Engineer: The target is a PemK-like, MazF-like toxin from a type II toxin-antitoxin system of Atribacteria, with this sequence: MRVGDVVRWSNFPDPRYPQPIDKARWFICLGKSSSITPPVFFYIHTTTTQIQKFQPGGPRENHPHLIFNAGEFGFEETCIIDCTEDFYSYSESDINRNASNIEIKGKLDKSTLIAIYNMINESSNIPKATKRIIRESLGLIGITGLKQPK

The starting binder is this nanobody: DVQLVESGGGLVQAGGSLRLSCAASGFTFSNAYMYWGRQAPGKGREWVSGIWAGSGSTAYASSVKGRFTISRDNAKNTLYLQMNNLKPEDTALYYCAKPRGGGGSPPVLDDNDYWGQGTQVTVSS

Predicted complex (target, then binder):
């Protein structure tokens, strides 16, 4: 599991439900904390069914977002990330426990990661400490010059 | 209304142990990631340890790894922190926290989360 990975997680253990959900969830890994034991990974999830909400006149028209077409970076269907939504985080132990259900499908390029960080950084819903960990994680893979967390 | 009430702090000699408790109400405790933070005199607040809902997986700041153990009892809506081999640098106000928001939460401290009032831990040499 590396920063920038496109991840397919089957039988996803969503904490909002008592049992794993029956459908795969897709994520982008954006950060890893190095000061925490075990290491903790930060994910933004994607959706395939909400594209119309981002169209002109839709309730999310003005949400910072990014659309990925089927085939880009390993995505199998056209999907959207809403950069105003909460992150998921999982320990390395949780990831290892679920390894048979987790597939690395691809990896984002640096320009796309920069665009995502810039949109996340403008969100008031994401804590500064989360933005700091993501910024630091992108720095470790060679992305420099990112704006400070807001 | 979310309510978090810490207890179990006190004065202890270096090398000693304490167990902190956090009684939680006003939300579905078993579905929530929960964490402990601390603030030493003259210092900023520091994330100490967290425990995920569902899996019950745990994580620790490097400064407390191997000495502190976070746990939860979902039947009692209670979060715990067992602190062993305490050092003078562990002296702080300790408080439990519940993240704001509905998704998974990162193991970061956010001033806008829900906080308890804190319980003082003082470690003498």
């Amino acid at each position: 599991m590396r920063v920038g990975d496109v991840v397919r997680w089957s039988n996803f253990p969503d904490p909002r439900y008592p049992q794993p959900i029956d459908k795969a969830r897709w994520f982008i890994c954006l950060g890893k904390s190095s000061s925490i034991t075990p290491p903790v990974f930060f994910y933004i999830h994607t959706t395939t069914t909400q594209i119309q909400k981002f169209q002109p006149g839709g309730p999310r028209e003005n949400h910072p977002h990014l659309i990925f077409n089927a085939g880009e970076f390993g995505f199998e269907e056209t999907c959207i990330i809403d950069c105003t939504e909460d992150f998921y985080s999982y320990s390395e132990s949780d990831i290892n426990r679920n390894a048979s259900n987790i597939e690395i499908k691809g990896k984002l390029d640096k320009s796309t990661l920069i665009a995502i960080y810039n949109m996340i950084n403008e969100s008031s819903n994401i804590p500064k400490a989360t933005k700091r960990i993501i910024r630091e994680s992108l720095g470790l893979i060679g992305i420099t010059g990112l704006k400070q967390p807001k | 209304d979310v309510q978090l009430v810490e207890s179990g702090g006190g004065l202890v000699q270096a090398g000693g142990s304490l167990r902190l408790s956090c009684a939680a109400s006003g939300f579905t405790f078993s579905n929530a990631y929960m964490y402990w933070g601390r603030q030493a005199p003259g210092k900023g607040r520091e994330w100490v340890s967290g425990i995920w809902a569902g899996s019950g997986s745990t994580a620790y700041a490097s400064s407390v790894k191997g000495r502190f153990t976070i746990s939860r009892d979902n039947a009692k809506n209670t979060l715990y922190l067992q602190m062993n081999n305490l050092k003078p640098e562990d002296t702080a106000l300790y408080y439990c926290a519940k993240p704001r928001g509905g998704g998974g939460s990162p193991p970061v401290l956010d001033d806008n989360d829900y906080w308890g009032q804190g319980t003082q831990v003082t470690v003498s040499s």

How does it sit on the toxin?

Analyst: Every structure and effect on binding here is a computational prediction, with nothing measured. Numbering runs sequentially along each chain, without an antibody scheme.

In CDR2, binder W52 lies against target strand residues V40, S89, Y90 and S91, while binder S55 and S57 hydrogen-bond to D94 on a target helix. In CDR3, P106, P107 and V108 gather around target F42, and binder D110 meets target P127. The framework, including W47, Y60 and K65, holds the target loop at I36 and T37.

Engineer: What does W52N do in CDR2?

Analyst: This mutant is predicted to bind worse than the start. The tryptophan covers the target's strands and hydrogen-bonds to the backbone of S89. With asparagine, no reliable pose emerges, plausibly because a small amide cannot replace that broad ring.

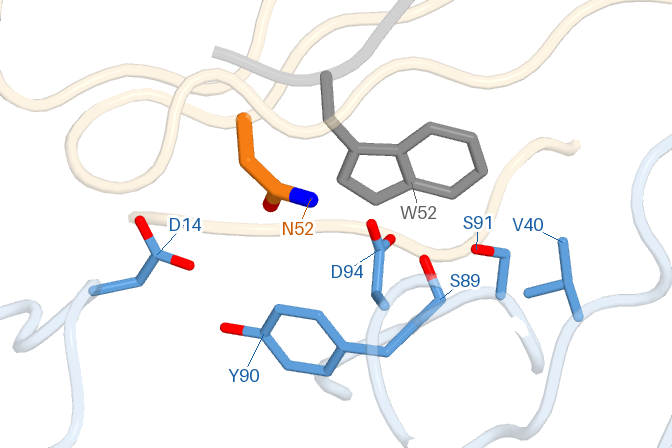
Binder replacement W52N, with the old side chain gray, the new one orange, and target residues including V40, S89 and Y90 blue. Only one of the repeated predictions is pictured each time, with dashes for its possible hydrogen bonds; a bond that most other predictions lack is treated as absent in the text.

Engineer: And W52K together with P106Y in CDR3?

Analyst: The pair scores below the start. It removes both the tryptophan on the strands and the proline against target F42, and the complex is too uncertain to assign new contacts. Lysine lacks a flat aromatic face, but either replacement could be responsible.

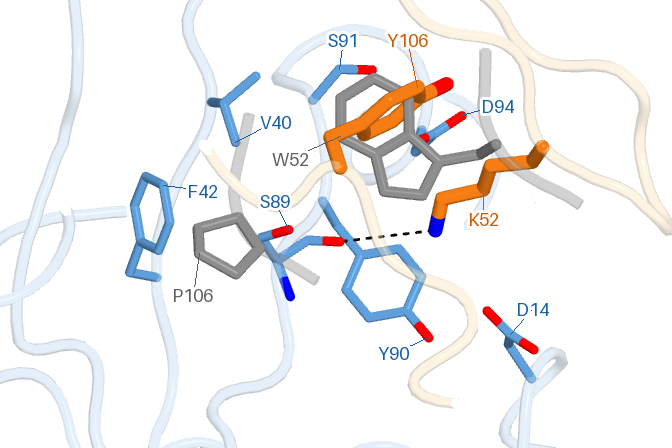
W52K and P106Y, with target residues including V40, F42 and Y90.

Engineer: How about P106L alone?

Analyst: It is predicted to be neutral, so the start remains the incumbent. Leucine keeps the contact with target F42 and also reaches T130. Another nonpolar side chain apparently serves as well as the proline ring.

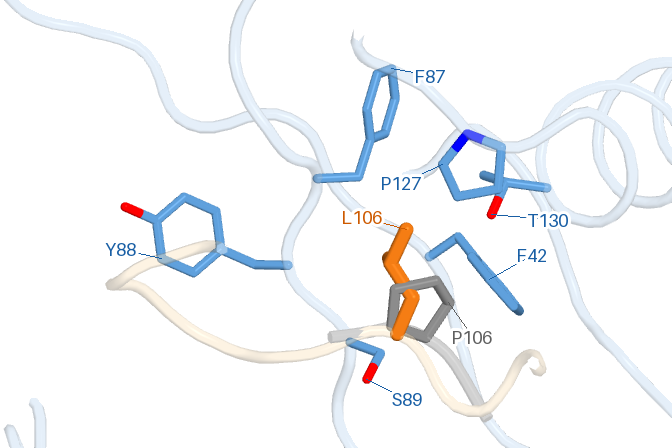
P106L, with target residues including F42, P127 and T130.

Engineer: What happens with G102R in CDR3?

Analyst: It scores above the start and becomes the incumbent. The backbone hydrogen bond from this position to target D86 persists, while binder S105 loses its bond to target S89. A positive charge near D86 may be favorable, but no new contact explains the gain.

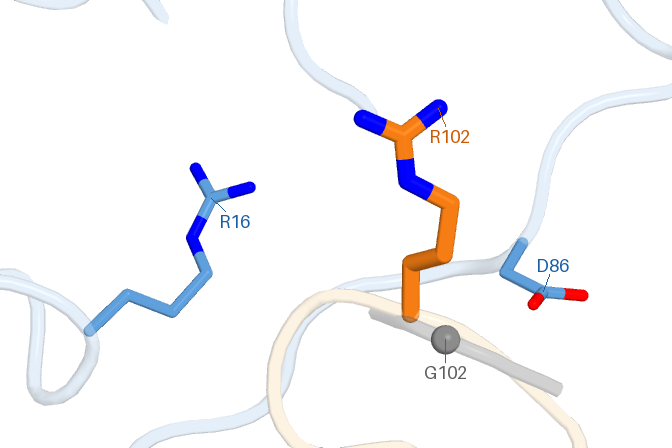
G102R, with target R16 and D86.

Engineer: What about S57D in CDR2 with S105L in CDR3?

Analyst: This mutant is predicted to bind far worse. Binder S57 hydrogen-bonds to target D94 and R97, whereas binder S105 only grazes target S89. The mutant has no dependable pose. Repulsion between the new aspartate and D94 is a reasonable guess, though the leucine may contribute.

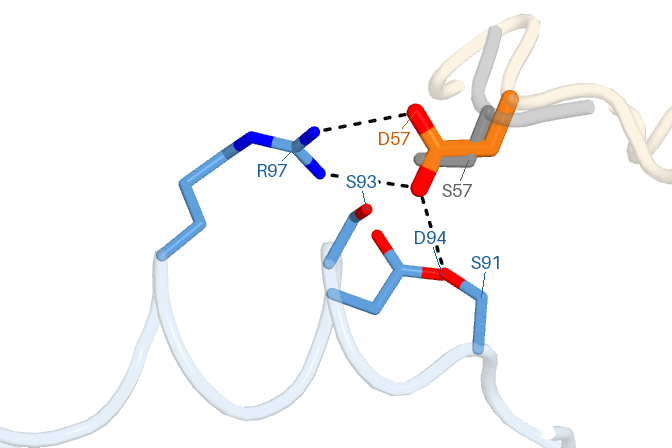
S57D, with target S91, S93, D94 and R97.

Engineer: And S57Y by itself?

Analyst: It scores far below the incumbent. The serine's hydrogen bonds to the target helix give way to a complex that cannot be placed with confidence. Tyrosine also has a hydroxyl, but carries it on a long, rigid ring, which suggests this spot needs something small.

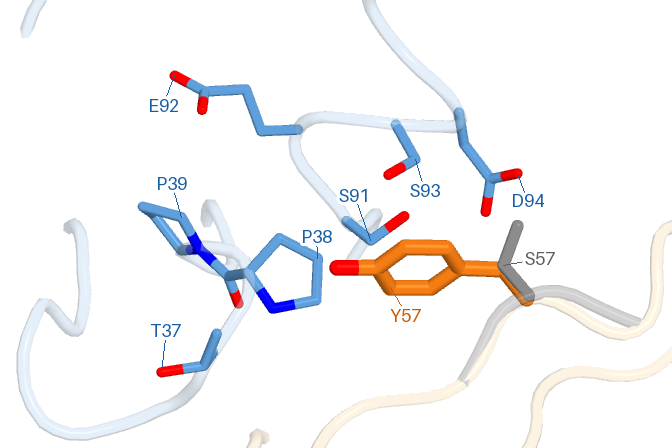
S57Y laid onto the earlier design's pose, with target residues including P38, S91 and D94.

Engineer: How do S105H and P107G fare together in CDR3?

Analyst: They are predicted to be beneficial, and both join R102 in the incumbent. Where serine only brushed target S89, histidine nestles against F42, P127 and T130 and hydrogen-bonds to D86 and T130. Its ring offers both a flat face and polar nitrogens, which seems to suit this mixed patch.

Glycine gives up the proline's packing on target I36, V40 and F42, and binder V108 also leaves F42. Meanwhile binder R102 gains a salt bridge to target E85, a bond to the D86 backbone and contact with Y88. Glycine may let the loop rearrange, but the two replacements cannot be credited separately.

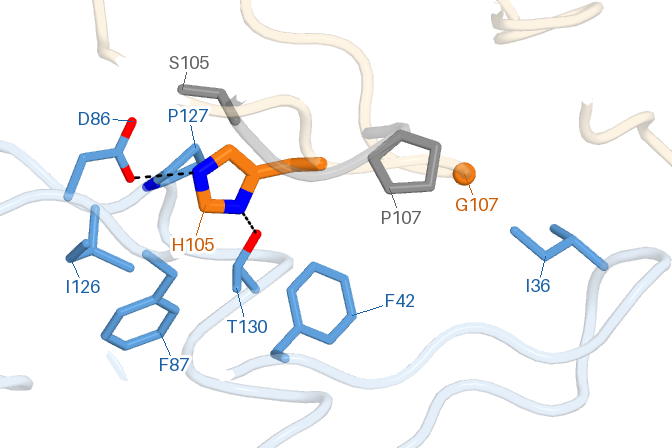
S105H and P107G, with the old binder laid onto the new pose and target residues including I36, F42, D86 and T130.

Engineer: What comes of G54K in CDR2 plus R102L in CDR3?

Analyst: The mutant is predicted to bind better, and both replacements are carried forward. Leucine trades the arginine's contacts with target E85, D86 and Y88 for packing against loop residue R16. Binder G54 only skimmed target P15, and the lysine finds no lasting partner. Binder D110 regains its contact with target P127. Removing a positive charge near R16 might help, but the contacts do not clearly explain the gain.

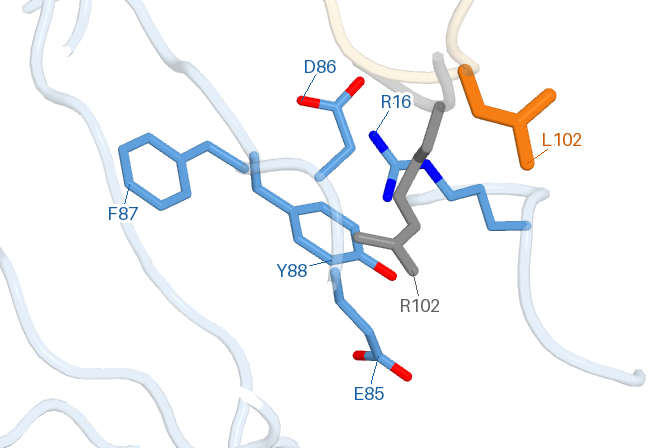
R102L, with target residues including R16, E85, D86 and Y88.

Engineer: What does L102Q do at that position?

Analyst: It scores level with the incumbent, so leucine stays. Glutamine rests against target R16 as leucine does, suggesting that reach matters more here than a strictly nonpolar side chain.

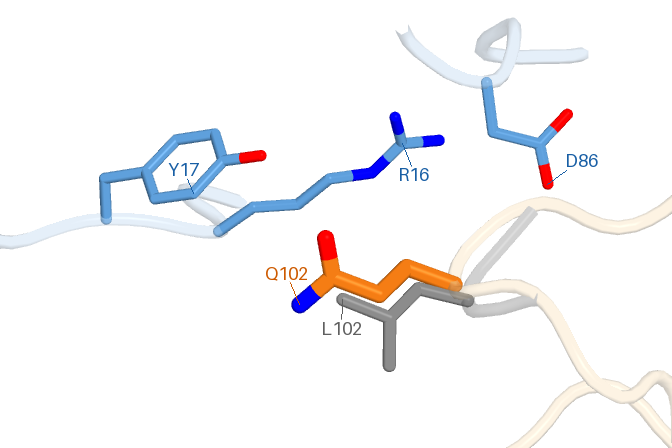
L102Q, with target R16, Y17 and D86.

Engineer: And H105Q in CDR3?

Analyst: It is predicted to be strongly deleterious. In the incumbent, the histidine sits among target F42, F87, P127 and T130 and bonds to D86 and T130. Glutamine yields no trustworthy pose. Its amide can form hydrogen bonds, so the ring's shape and packing are probably what is missing.

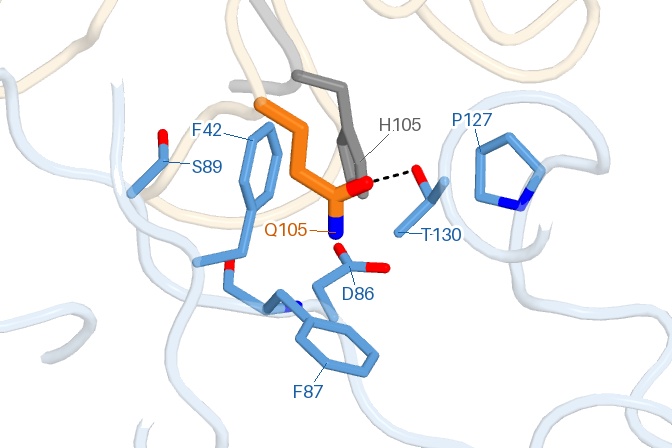
H105Q, with target residues including F42, D86, F87 and T130.

Engineer: How about T58V in CDR2 with D110F in CDR3?

Analyst: Together they score far below the incumbent. The threonine lies at the fringe of target T37 and P38, and the aspartate leans on target P127. Both polar side chains become hydrophobic, but with the mutant's placement uncertain, the cause of the drop is unresolved.

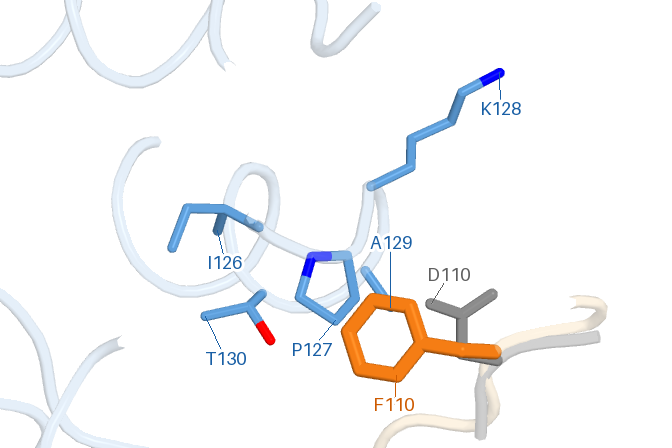
D110F laid onto the earlier design's pose, with target residues including P127, K128 and A129.

Engineer: What about L102G, restoring the starting residue?

Analyst: That is predicted to bind worse. Glycine makes a backbone hydrogen bond to target D86 but loses the packing on R16. Since leucine and glutamine both reach R16 and fare alike, having a side chain here appears useful.

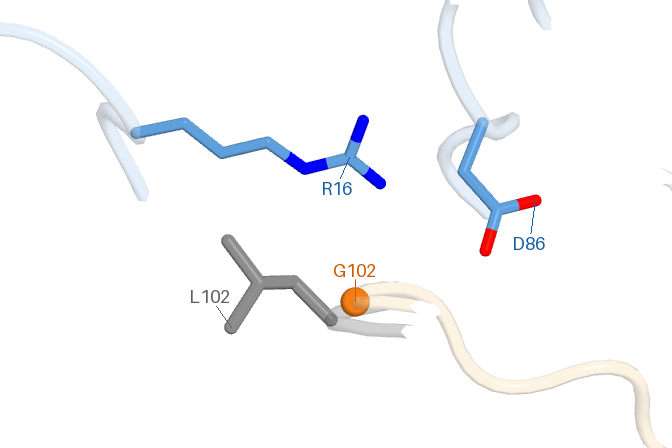
L102G, with target R16 and D86.

Engineer: What do G103Y and H105L do in CDR3?

Analyst: The combination is predicted to be highly deleterious. Tyrosine exchanges the glycine's backbone bond to target D86 for a hydrogen bond to D14 and packing on P15 and Y88. Leucine still touches target F42, F87 and T130, but loses P127 and the histidine's hydrogen bonds. Binder P106 also comes off F42. Losing the bonds to D86 may outweigh the new contacts, though neither replacement is isolated.

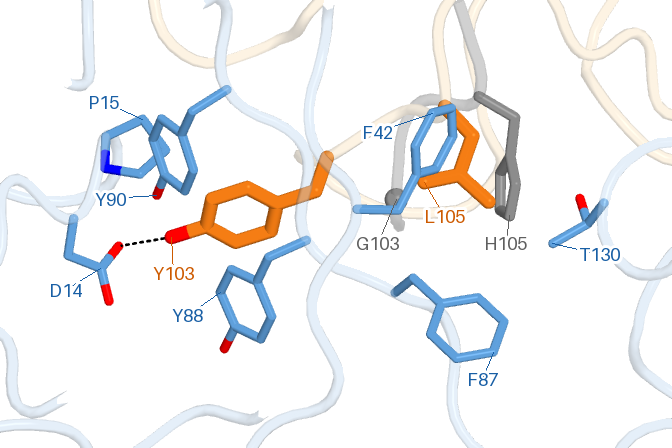
G103Y and H105L, with target residues including D14, P15, F42 and F87.

Engineer: And H105S alone?

Analyst: It scores far below the incumbent. Serine is presumably too short to span target F42, D86 and T130 as histidine does, and no convincing pose results. Binder G107 is still present, so that glycine does not sustain the design without H105.

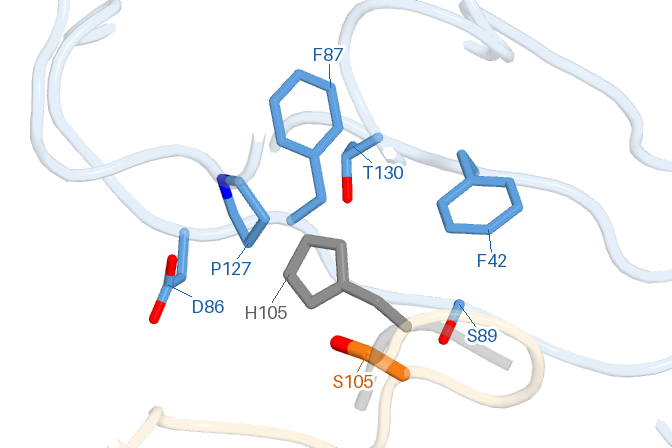
H105S, with target residues including F42, D86, P127 and T130.

Engineer: How does A59G in CDR2 fare with G101A in CDR3?

Analyst: This mutant is predicted to bind much worse. Binder position 59 keeps faint contact with target I36 and T37 but no longer brushes P38 and V40. Binder position 101 grazes target D86 either way, and binder D110 leaves target P127. Such small shifts do not explain so large a drop, though exchanging glycine and alanine may alter backbone preferences.

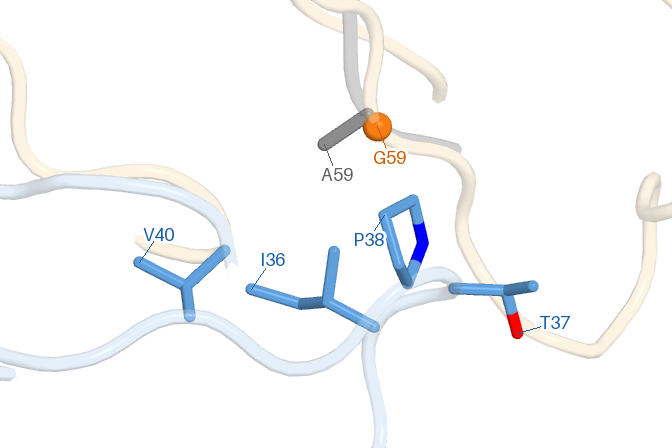
A59G, with target I36, T37, P38 and V40.

Engineer: What about W52S with K54W, both in CDR2?

Analyst: They score far below the incumbent. Serine holds none of the tryptophan's contacts with the target strands. Unlike the lysine, the new W54 lies against target P13, D14, P15, Y90 and D94 and bonds to the P13 backbone.

CDR3 shifts too. Binder L102 gains a backbone bond to target R16, while binder G103 loses its bond to D86. Binder H105 picks up target Y88 and a bond to the F87 backbone, but loses P127 and its bond to T130. A nearby tryptophan apparently cannot stand in for W52.

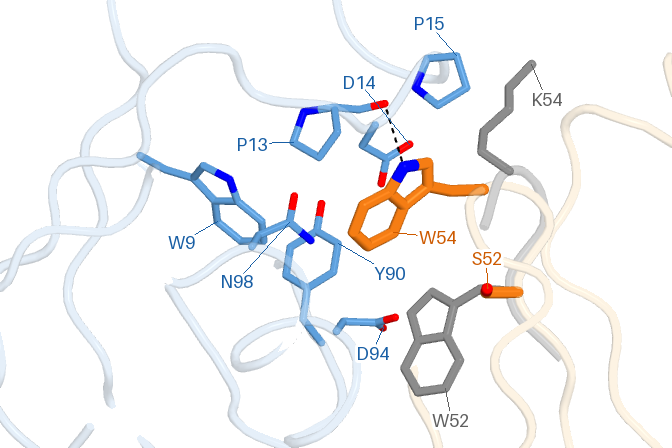
W52S and K54W, with target residues including P13, P15, Y90 and D94.

Engineer: Which design is best overall?

Analyst: The one carrying G54K, G102L, S105H and P107G relative to the start. It is predicted to bind far better than the starting design, with moderate confidence in the modelled interface. Its sequence is: DVQLVESGGGLVQAGGSLRLSCAASGFTFSNAYMYWGRQAPGKGREWVSGIWAKSGSTAYASSVKGRFTISRDNAKNTLYLQMNNLKPEDTALYYCAKPRGLGGHPGVLDDNDYWGQGTQVTVSS

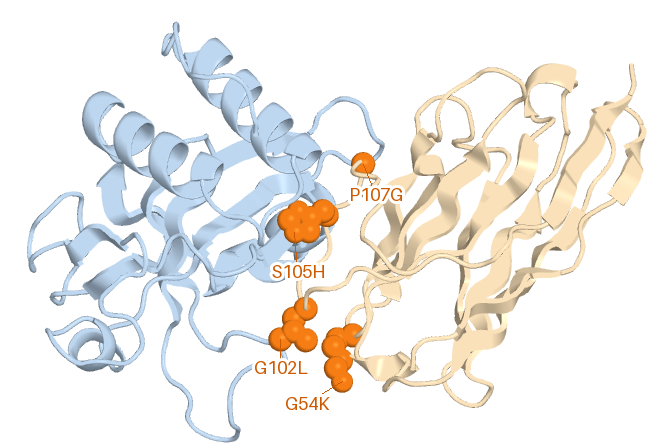
The whole final complex, with the target pale blue, the binder pale orange, and side chains that differ from the start as orange spheres.

Engineer: What does this target want from a binder?

Analyst: The predictions favor two ring-bearing anchors: binder W52 across the target strands at V40 and S89 to S91, and binder H105 against target F42, F87 and P127, with hydrogen bonds to D86 and T130. They also favor a small polar residue at binder position 57, facing target D94, and leucine or glutamine at 102, reaching target R16. Proline or leucine at binder position 106 can cover target F42. Binder K54 and G107 arrive in favorable pairs, but their separate value is unknown.

The predictions argue against replacing either anchor, putting a bulky ring at 57, or removing the side chain at 102. Paired mutants also suggest caution with an acid beside target D94, and with changes at binder positions 58, 59, 101, 103 and 110. In these models, extra contacts around target P15 do not make up for a lost anchor.